The surface this nanobody covers is a patch of helix and strand, edged by loops, on a RelE/ParE family toxin from a type II toxin-antitoxin system of Actinomycetota.

The target's sequence is: MLPEKIAHAVYEFITGPLLENPQRVGKPLGPPLAPAYSARRGDYRVLYFIDDATHTVKVTAIRHRADASRS

The starting nanobody's sequence is: QVQLVESGGGLVQAGGSLRLSCAASGSLSGILQMGWYRQAPGKQRELVAVIRSGGGTKYADSVEGRSTISSDNAKNTVYLQLSSLKPEDTAVYYCNALRIDLRNPNVYSIYWGQGTQVTVSS

Computed backbone of the complex, before any changes:
Amino acid sequence: MLPEKIAHAVYEFITGPLLENPQRVGKPLGPPLAPAYSARRGDYRVLYFIDDATHTVKVTAIRHRADASRS
Amino acid sequence: QVQLVESGGGLVQAGGSLRLSCAASGSLSGILQMGWYRQAPGKQRELVAVIRSGGGTKYADSVEGRSTISSDNAKNTVYLQLSSLKPEDTAVYYCNALRIDLRNPNVYSIYWGQGTQVTVSS
Repeated sequence: MLPEKIAHAVYEFITGPLLENPQRVGKPLGPPLAPAYSARRGDYRVLYFIDDATHTVKVTAIRHRADASRS
Repeated sequence: QVQLVESGGGLVQAGGSLRLSCAASGSLSGILQMGWYRQAPGKQRELVAVIRSGGGTKYADSVEGRSTISSDNAKNTVYLQLSSLKPEDTAVYYCNALRIDLRNPNVYSIYWGQGTQVTVSS
């Protein structure tokens, strides 16, 4: 029940704030994860990369604390 | 890699119509939705319309009733038909695609085109 509501909120983050301004809505991570960014929405953590040369944002992981015990 | 190329923009009189096209190429498996956003000078980019791979559509309130998004899967092209255009529709219109990695469905990619200018004169 809750996963669909939480997934919708993450989807709206990805298609709204993240898409509109990916450098502002998250924080760059240090090594070894650099140059990835991380943003938090509730109990979800969204990891992503920004590629300005190709006008692309690539989300590489969406983790929930309960669901992130294994990849 | 997905490349998106917009076309169909231009100068149009208020009350007129335009059809914008977005041709997609590259690695197109896993595209979940494509859509149109627009950005007027000094404003934030805003949703105009999206179409999902199953055919479902969603429109921003500001263009509902005046716009139609559609797809031609054989041409990998998405269209936005705008009618009853108003000066406030003046903006750069951007095509967007959301792709999921079918092997790793927690991986998403968001692609943008370069944009096409629509200018509506009064």

Every structure and outcome here is computed, and none is measured. Numbering is sequential along each chain, with no antibody scheme, and residues belong to the nanobody unless assigned to the target. Each variant is built on the best design so far, called the template.

What does I110V/Y111W, a pair of swaps in CDR3, do? It underperforms the starting design in silico. One side chain loses a carbon and its neighbor gains a larger ring, but neither design can be placed reliably on the target, so contacts cannot explain the result.

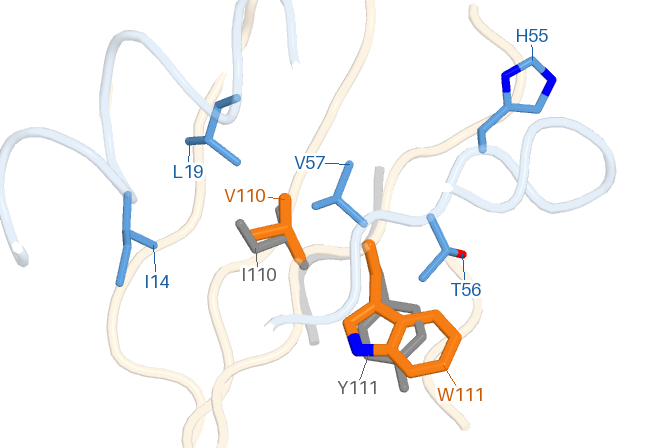
I110V/Y111W is shown with old side chains in gray, new ones in orange, and target residues, including Leu19, Thr56 and Val57, in blue. Throughout, dashed lines are the polar contacts of just the one model drawn; the text counts only contacts that most of the models share.

How does V107Y, also in CDR3, fare? It comes out behind in the prediction. Trading a small branched side chain for an aromatic ring leaves the binding position just as uncertain, and the starting design remains the template.

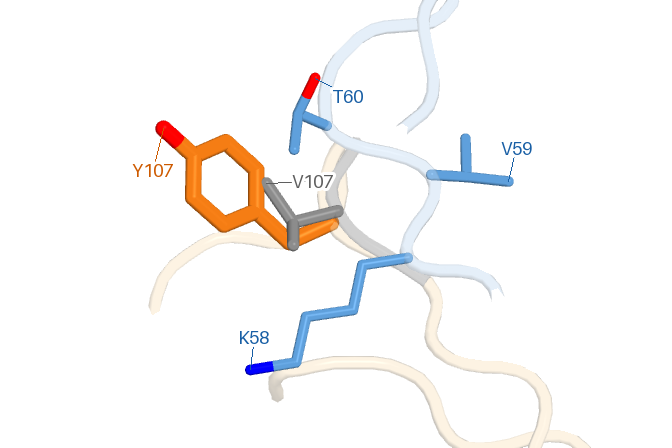
V107Y appears with target Lys58, Val59 and Thr60.

What happens with Q33R in CDR1? The modelled interface improves, and this variant becomes the template. The nanobody now has a defined position, with Arg33 resting against target Thr15. Arginine's long stem may suit this helical surface, though there are no reliable earlier contacts for comparison.

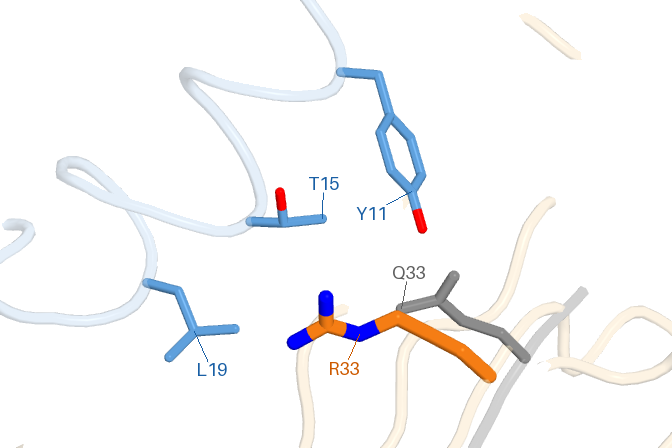
Q33R is drawn with target Tyr11, Thr15 and Leu19.

Where does N96D/N106L in CDR3 leave the design? It is far inferior by the score. In the template, Asn96 lies against target Leu19, while Asn106 skims the target strand from Val59 to Ile62. The variant has no dependable placement. A charge beside leucine could be costly, but the two swaps cannot be judged separately.

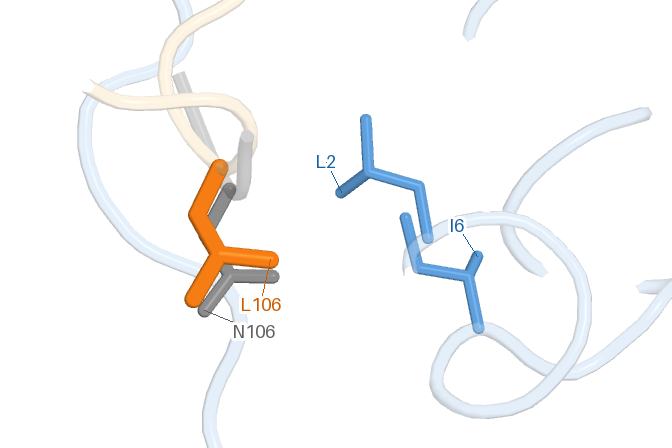
The N106L swap is shown with target Leu2 and Ile6.

What comes of I110L, which exchanges isomers in CDR3? The variant is expected to be a much weaker binder. Ile110 sits against target Leu19 and Val57 and shares a backbone hydrogen bond with the latter. With leucine, the nanobody's position becomes uncertain. Isoleucine branches next to the backbone and favors extended strands, which may support this pairing.

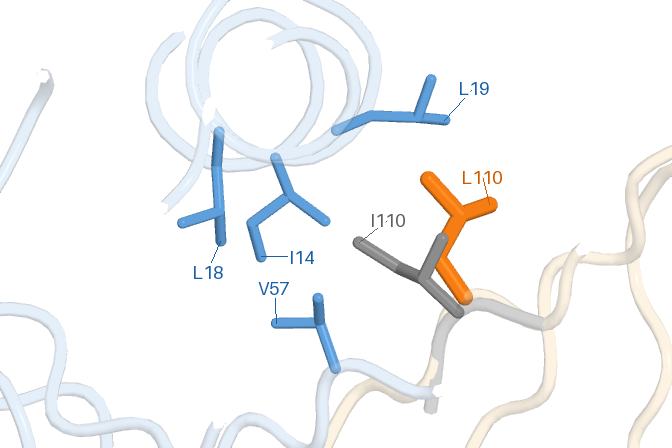
I110L is laid onto the template's pose, with target Ile14, Leu18, Leu19 and Val57.

How does S109D, one position earlier, compare? It underperforms in silico. Ser109 only grazes target Val57 and Lys58, whereas Asp109 forms a salt bridge with that lysine. The new contact does not explain the outcome. Perhaps aspartate's poor fit to strands, or the cost of taking water from its charge, outweighs the attraction.

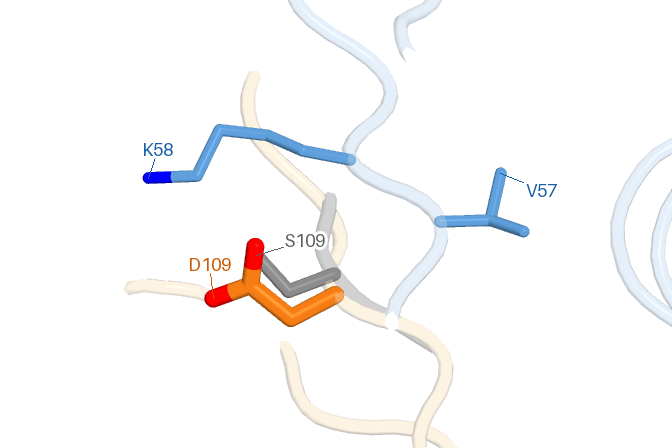
S109D appears with target Val57 and Lys58.

What about R52Y/V107I, spanning CDR2 and CDR3? The modelled interface deteriorates. Tyr52 brushes target Tyr11 as lightly as Arg52 does, so the ring adds little contact. Val107 leans on target Thr60, while the larger Ile107 meets target Lys58 instead. Either swap could be responsible.

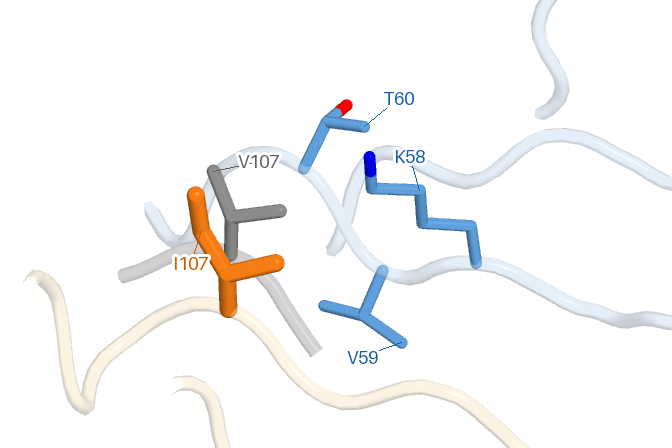
The V107I swap is drawn with target Lys58, Val59 and Thr60.

What is the effect of L98F in CDR3? It comes out far behind in the prediction. Leu98 nestles against target Tyr11, but with phenylalanine no clear binding arrangement emerges. Both side chains are hydrophobic, so the likely difficulty is fitting a broad, rigid ring against the helix.

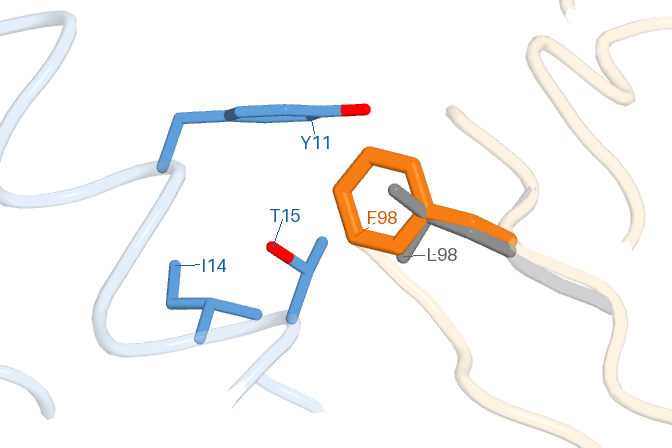
L98F is shown with target Tyr11, Ile14 and Thr15.

How does CDR3 respond to Y108R/S109K? The variant underperforms by a wide margin in silico. Tyr108 lies among target Ile14, Val59 and Ile62, with a backbone hydrogen bond to that valine, and Ser109 lightly touches target Val57 and Lys58. After the swaps, the nanobody cannot be placed with confidence. Positive charges probably suit neither the hydrophobic patch nor the nearby lysine, although their effects are not separated here.

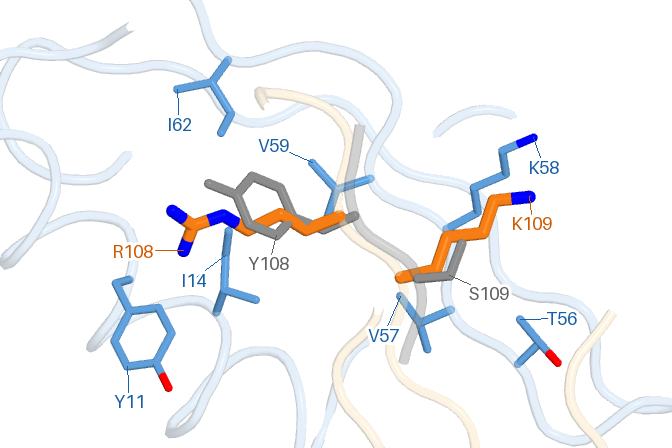
Y108R/S109K is laid onto the template's pose, with target residues including Ile14, Lys58, Val59 and Ile62.

What does S109T bring? It is superior by the score and joins Q33R in the template. Where serine makes only glancing contact, Thr109 settles against target Lys58. Its extra methyl group may fit the lysine's hydrocarbon stem, and its branched, uncharged side chain may favor the strand shape.

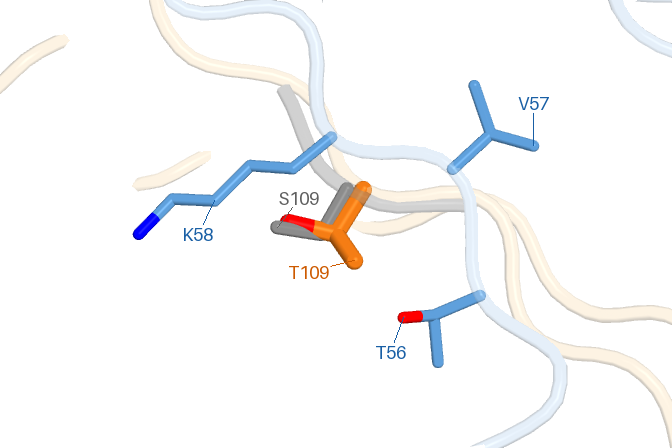
S109T appears with target Thr56, Val57 and Lys58.

What follows from L28G/R52E, in CDR1 and CDR2? The variant outperforms the template in silico, and both swaps are carried forward. Position 28 has no lasting target contact before or after. Arg52 has none in this template either, but Glu52 rests against target Tyr11 and hydrogen bonds to it, as suits a carboxylate near a tyrosine hydroxyl. Leu98 also gains contact with target Ile14. These contacts suggest a reason for the gain, though a contribution from Gly28 cannot be excluded.

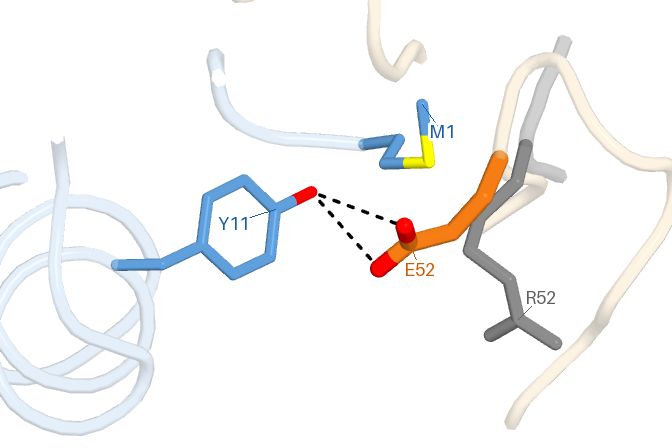
The R52E swap is drawn with target Met1 and Tyr11.

How does T109K fare in CDR3? The modelled interface deteriorates sharply. In this template, Thr109 only skims target Thr56, Val57 and Lys58. Lys109 presses against that lysine, and Leu98 loses its contact with target Ile14. Repulsion between the two positive charges is a plausible cause, consistent with the earlier variant carrying Lys109.

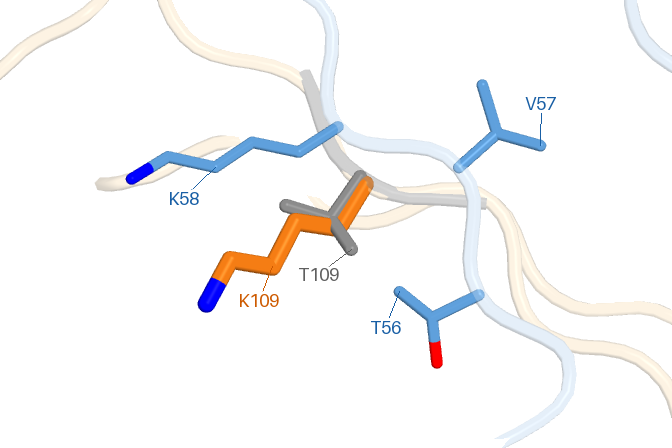
T109K is shown with target Thr56, Val57 and Lys58.

What happens when P105G replaces a rigid CDR3 residue with a flexible one? It comes out about level in the prediction, and the template stays. Pro105 just brushes target Pro3, while Gly105 keeps no regular contact, and Val107 comes away from target Lys58. Neither contact seems decisive.

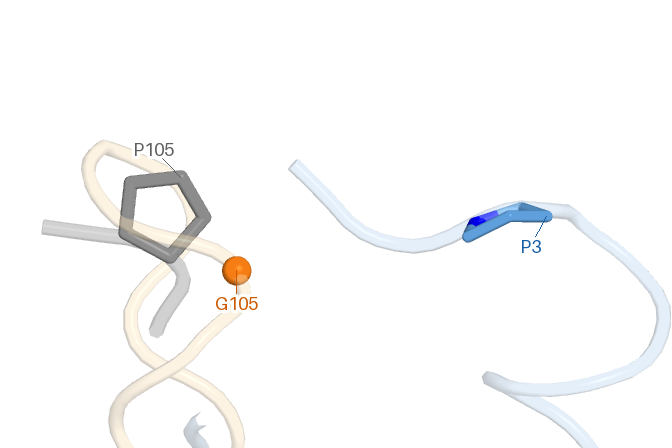
P105G appears with target Pro3.

Where does L32V/I110L, in CDR1 and CDR3, stand? It is expected to be a weaker binder. Shortening Leu32 removes a faint contact with target Tyr11. Leu110 keeps isoleucine's contacts with target Leu18, Leu19 and Val57, including the backbone hydrogen bond. It also reaches target Ile14, which Leu98 no longer touches. Leucine may disturb the neighboring packing, but Val32 could share in the loss.

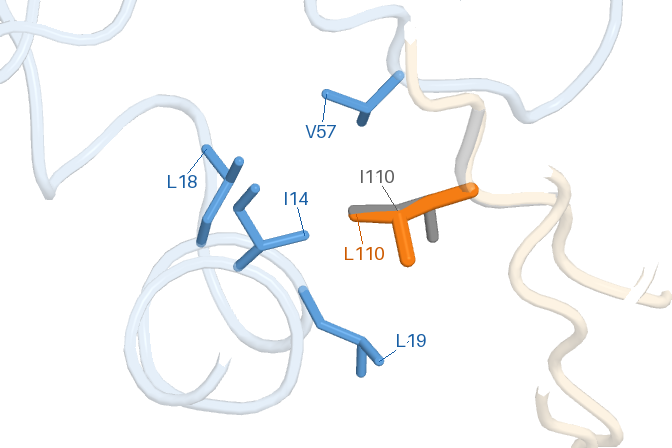
The I110L swap is drawn with target Ile14, Leu18, Leu19 and Val57.

What does N96S/L98R do in CDR3? It falls far behind in the prediction. The template has Asn96 against target Leu19 and Leu98 against target Tyr11 and Ile14, whereas the variant finds no reliable position. Serine may be too short, or arginine too long and charged for this largely hydrophobic spot.

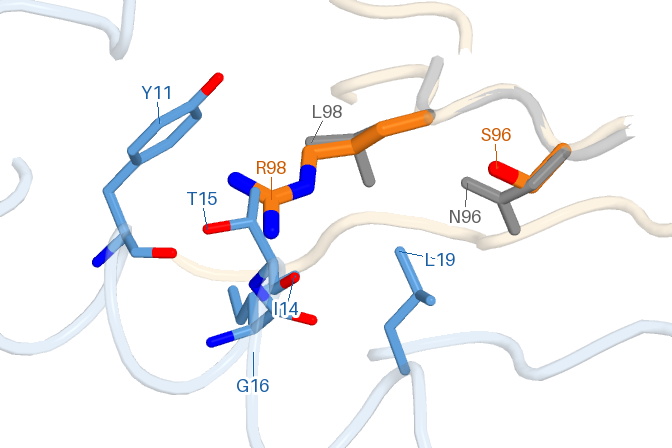
N96S/L98R is laid onto the template's pose, with target residues including Tyr11, Ile14 and Leu19.

How does Y108A in CDR3 compare? It is far inferior by the score. Ala108 keeps the backbone hydrogen bond to target Val59 but loses the ring's packing against target Ile6, Ile14, Val59 and Ile62. Val107 also parts from target Lys58. Backbone pairing apparently cannot make up for leaving this hydrophobic patch uncovered.

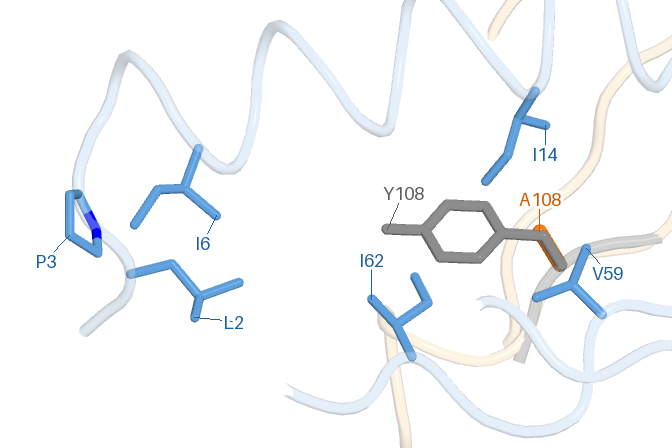
Y108A is shown with target residues including Ile6, Ile14, Val59 and Ile62.

What results from R33Q/E52R, which restores two starting residues? The variant greatly underperforms in silico. In CDR1, Gln33 still lies against target Thr15 and adds a hydrogen bond to target Tyr11. In CDR2, Arg52 touches that tyrosine but lacks glutamate's hydrogen bond. Since one bond replaces another, the contacts do not explain the size of the loss, though its direction agrees with the earlier gains.

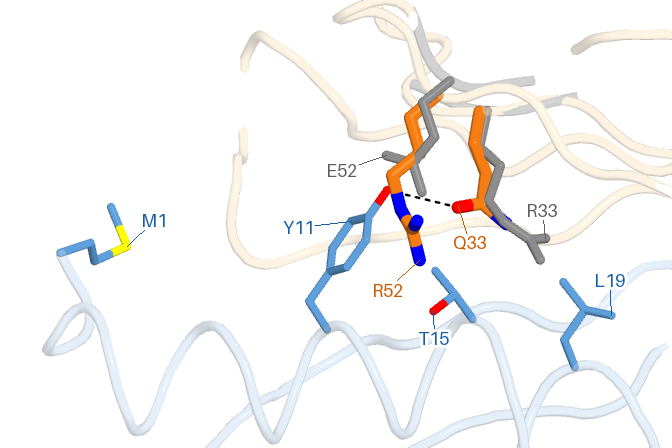
R33Q/E52R appears with target Met1, Tyr11, Thr15 and Leu19.

What comes of L98Y/I100W in CDR3? The modelled interface deteriorates severely. Leu98 fits against target Tyr11 and Ile14, while Ile100 has no consistent target contact. With both aromatic replacements, the nanobody's placement becomes uncertain. Crowding at position 98 would agree with L98F, but tryptophan may also contribute.

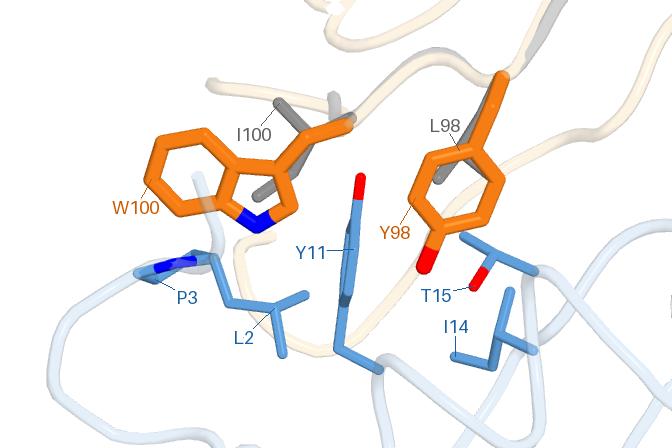
L98Y/I100W is laid onto the template's pose, with target residues including Pro3, Tyr11 and Ile14.

The best design overall carries L28G/Q33R/R52E/S109T. It comes out far ahead of the start in the prediction, and its interface is modelled with moderate confidence.

Its sequence is: QVQLVESGGGLVQAGGSLRLSCAASGSGSGILRMGWYRQAPGKQRELVAVIESGGGTKYADSVEGRSTISSDNAKNTVYLQLSSLKPEDTAVYYCNALRIDLRNPNVYTIYWGQGTQVTVSS

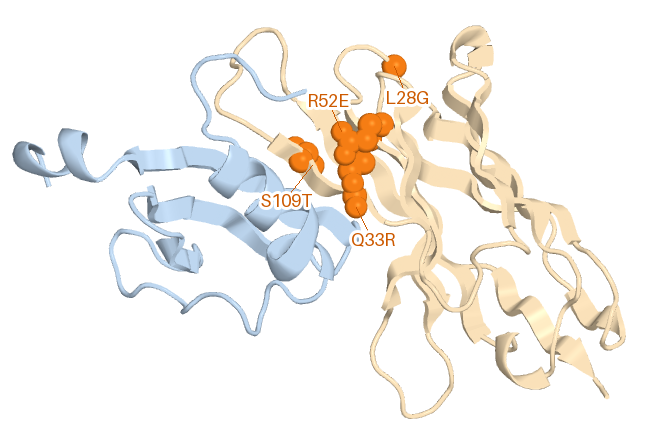
The whole final complex is shown with the target in pale blue, the nanobody in pale orange, and side chains that differ from the start as orange spheres.

Against this target, the predictions favor a binder that pairs with the strand and covers the hydrophobic surface beside it. Tyr108, Ile110 and framework Trp112 make backbone hydrogen bonds to target Val59, Val57 and His55, respectively. Position 108 appears to need a large aromatic side chain, position 110 prefers isoleucine to leucine, and position 109 does best with small, uncharged threonine. Val107 and Tyr111 add contacts along the target strand.

On the helical side, the predictions favor leucine at 98 against target Tyr11 and Ile14, arginine at 33 against target Thr15, and probably a hydrogen bond acceptor such as glutamate at 52. Framework Tyr37 joins Asn96, Ile110 and Trp112 around target Leu19, although the framework residues are untested. The predictions argue against bulky replacements at 98, removal of the ring at 108, and either charge at 109, even one that makes a salt bridge.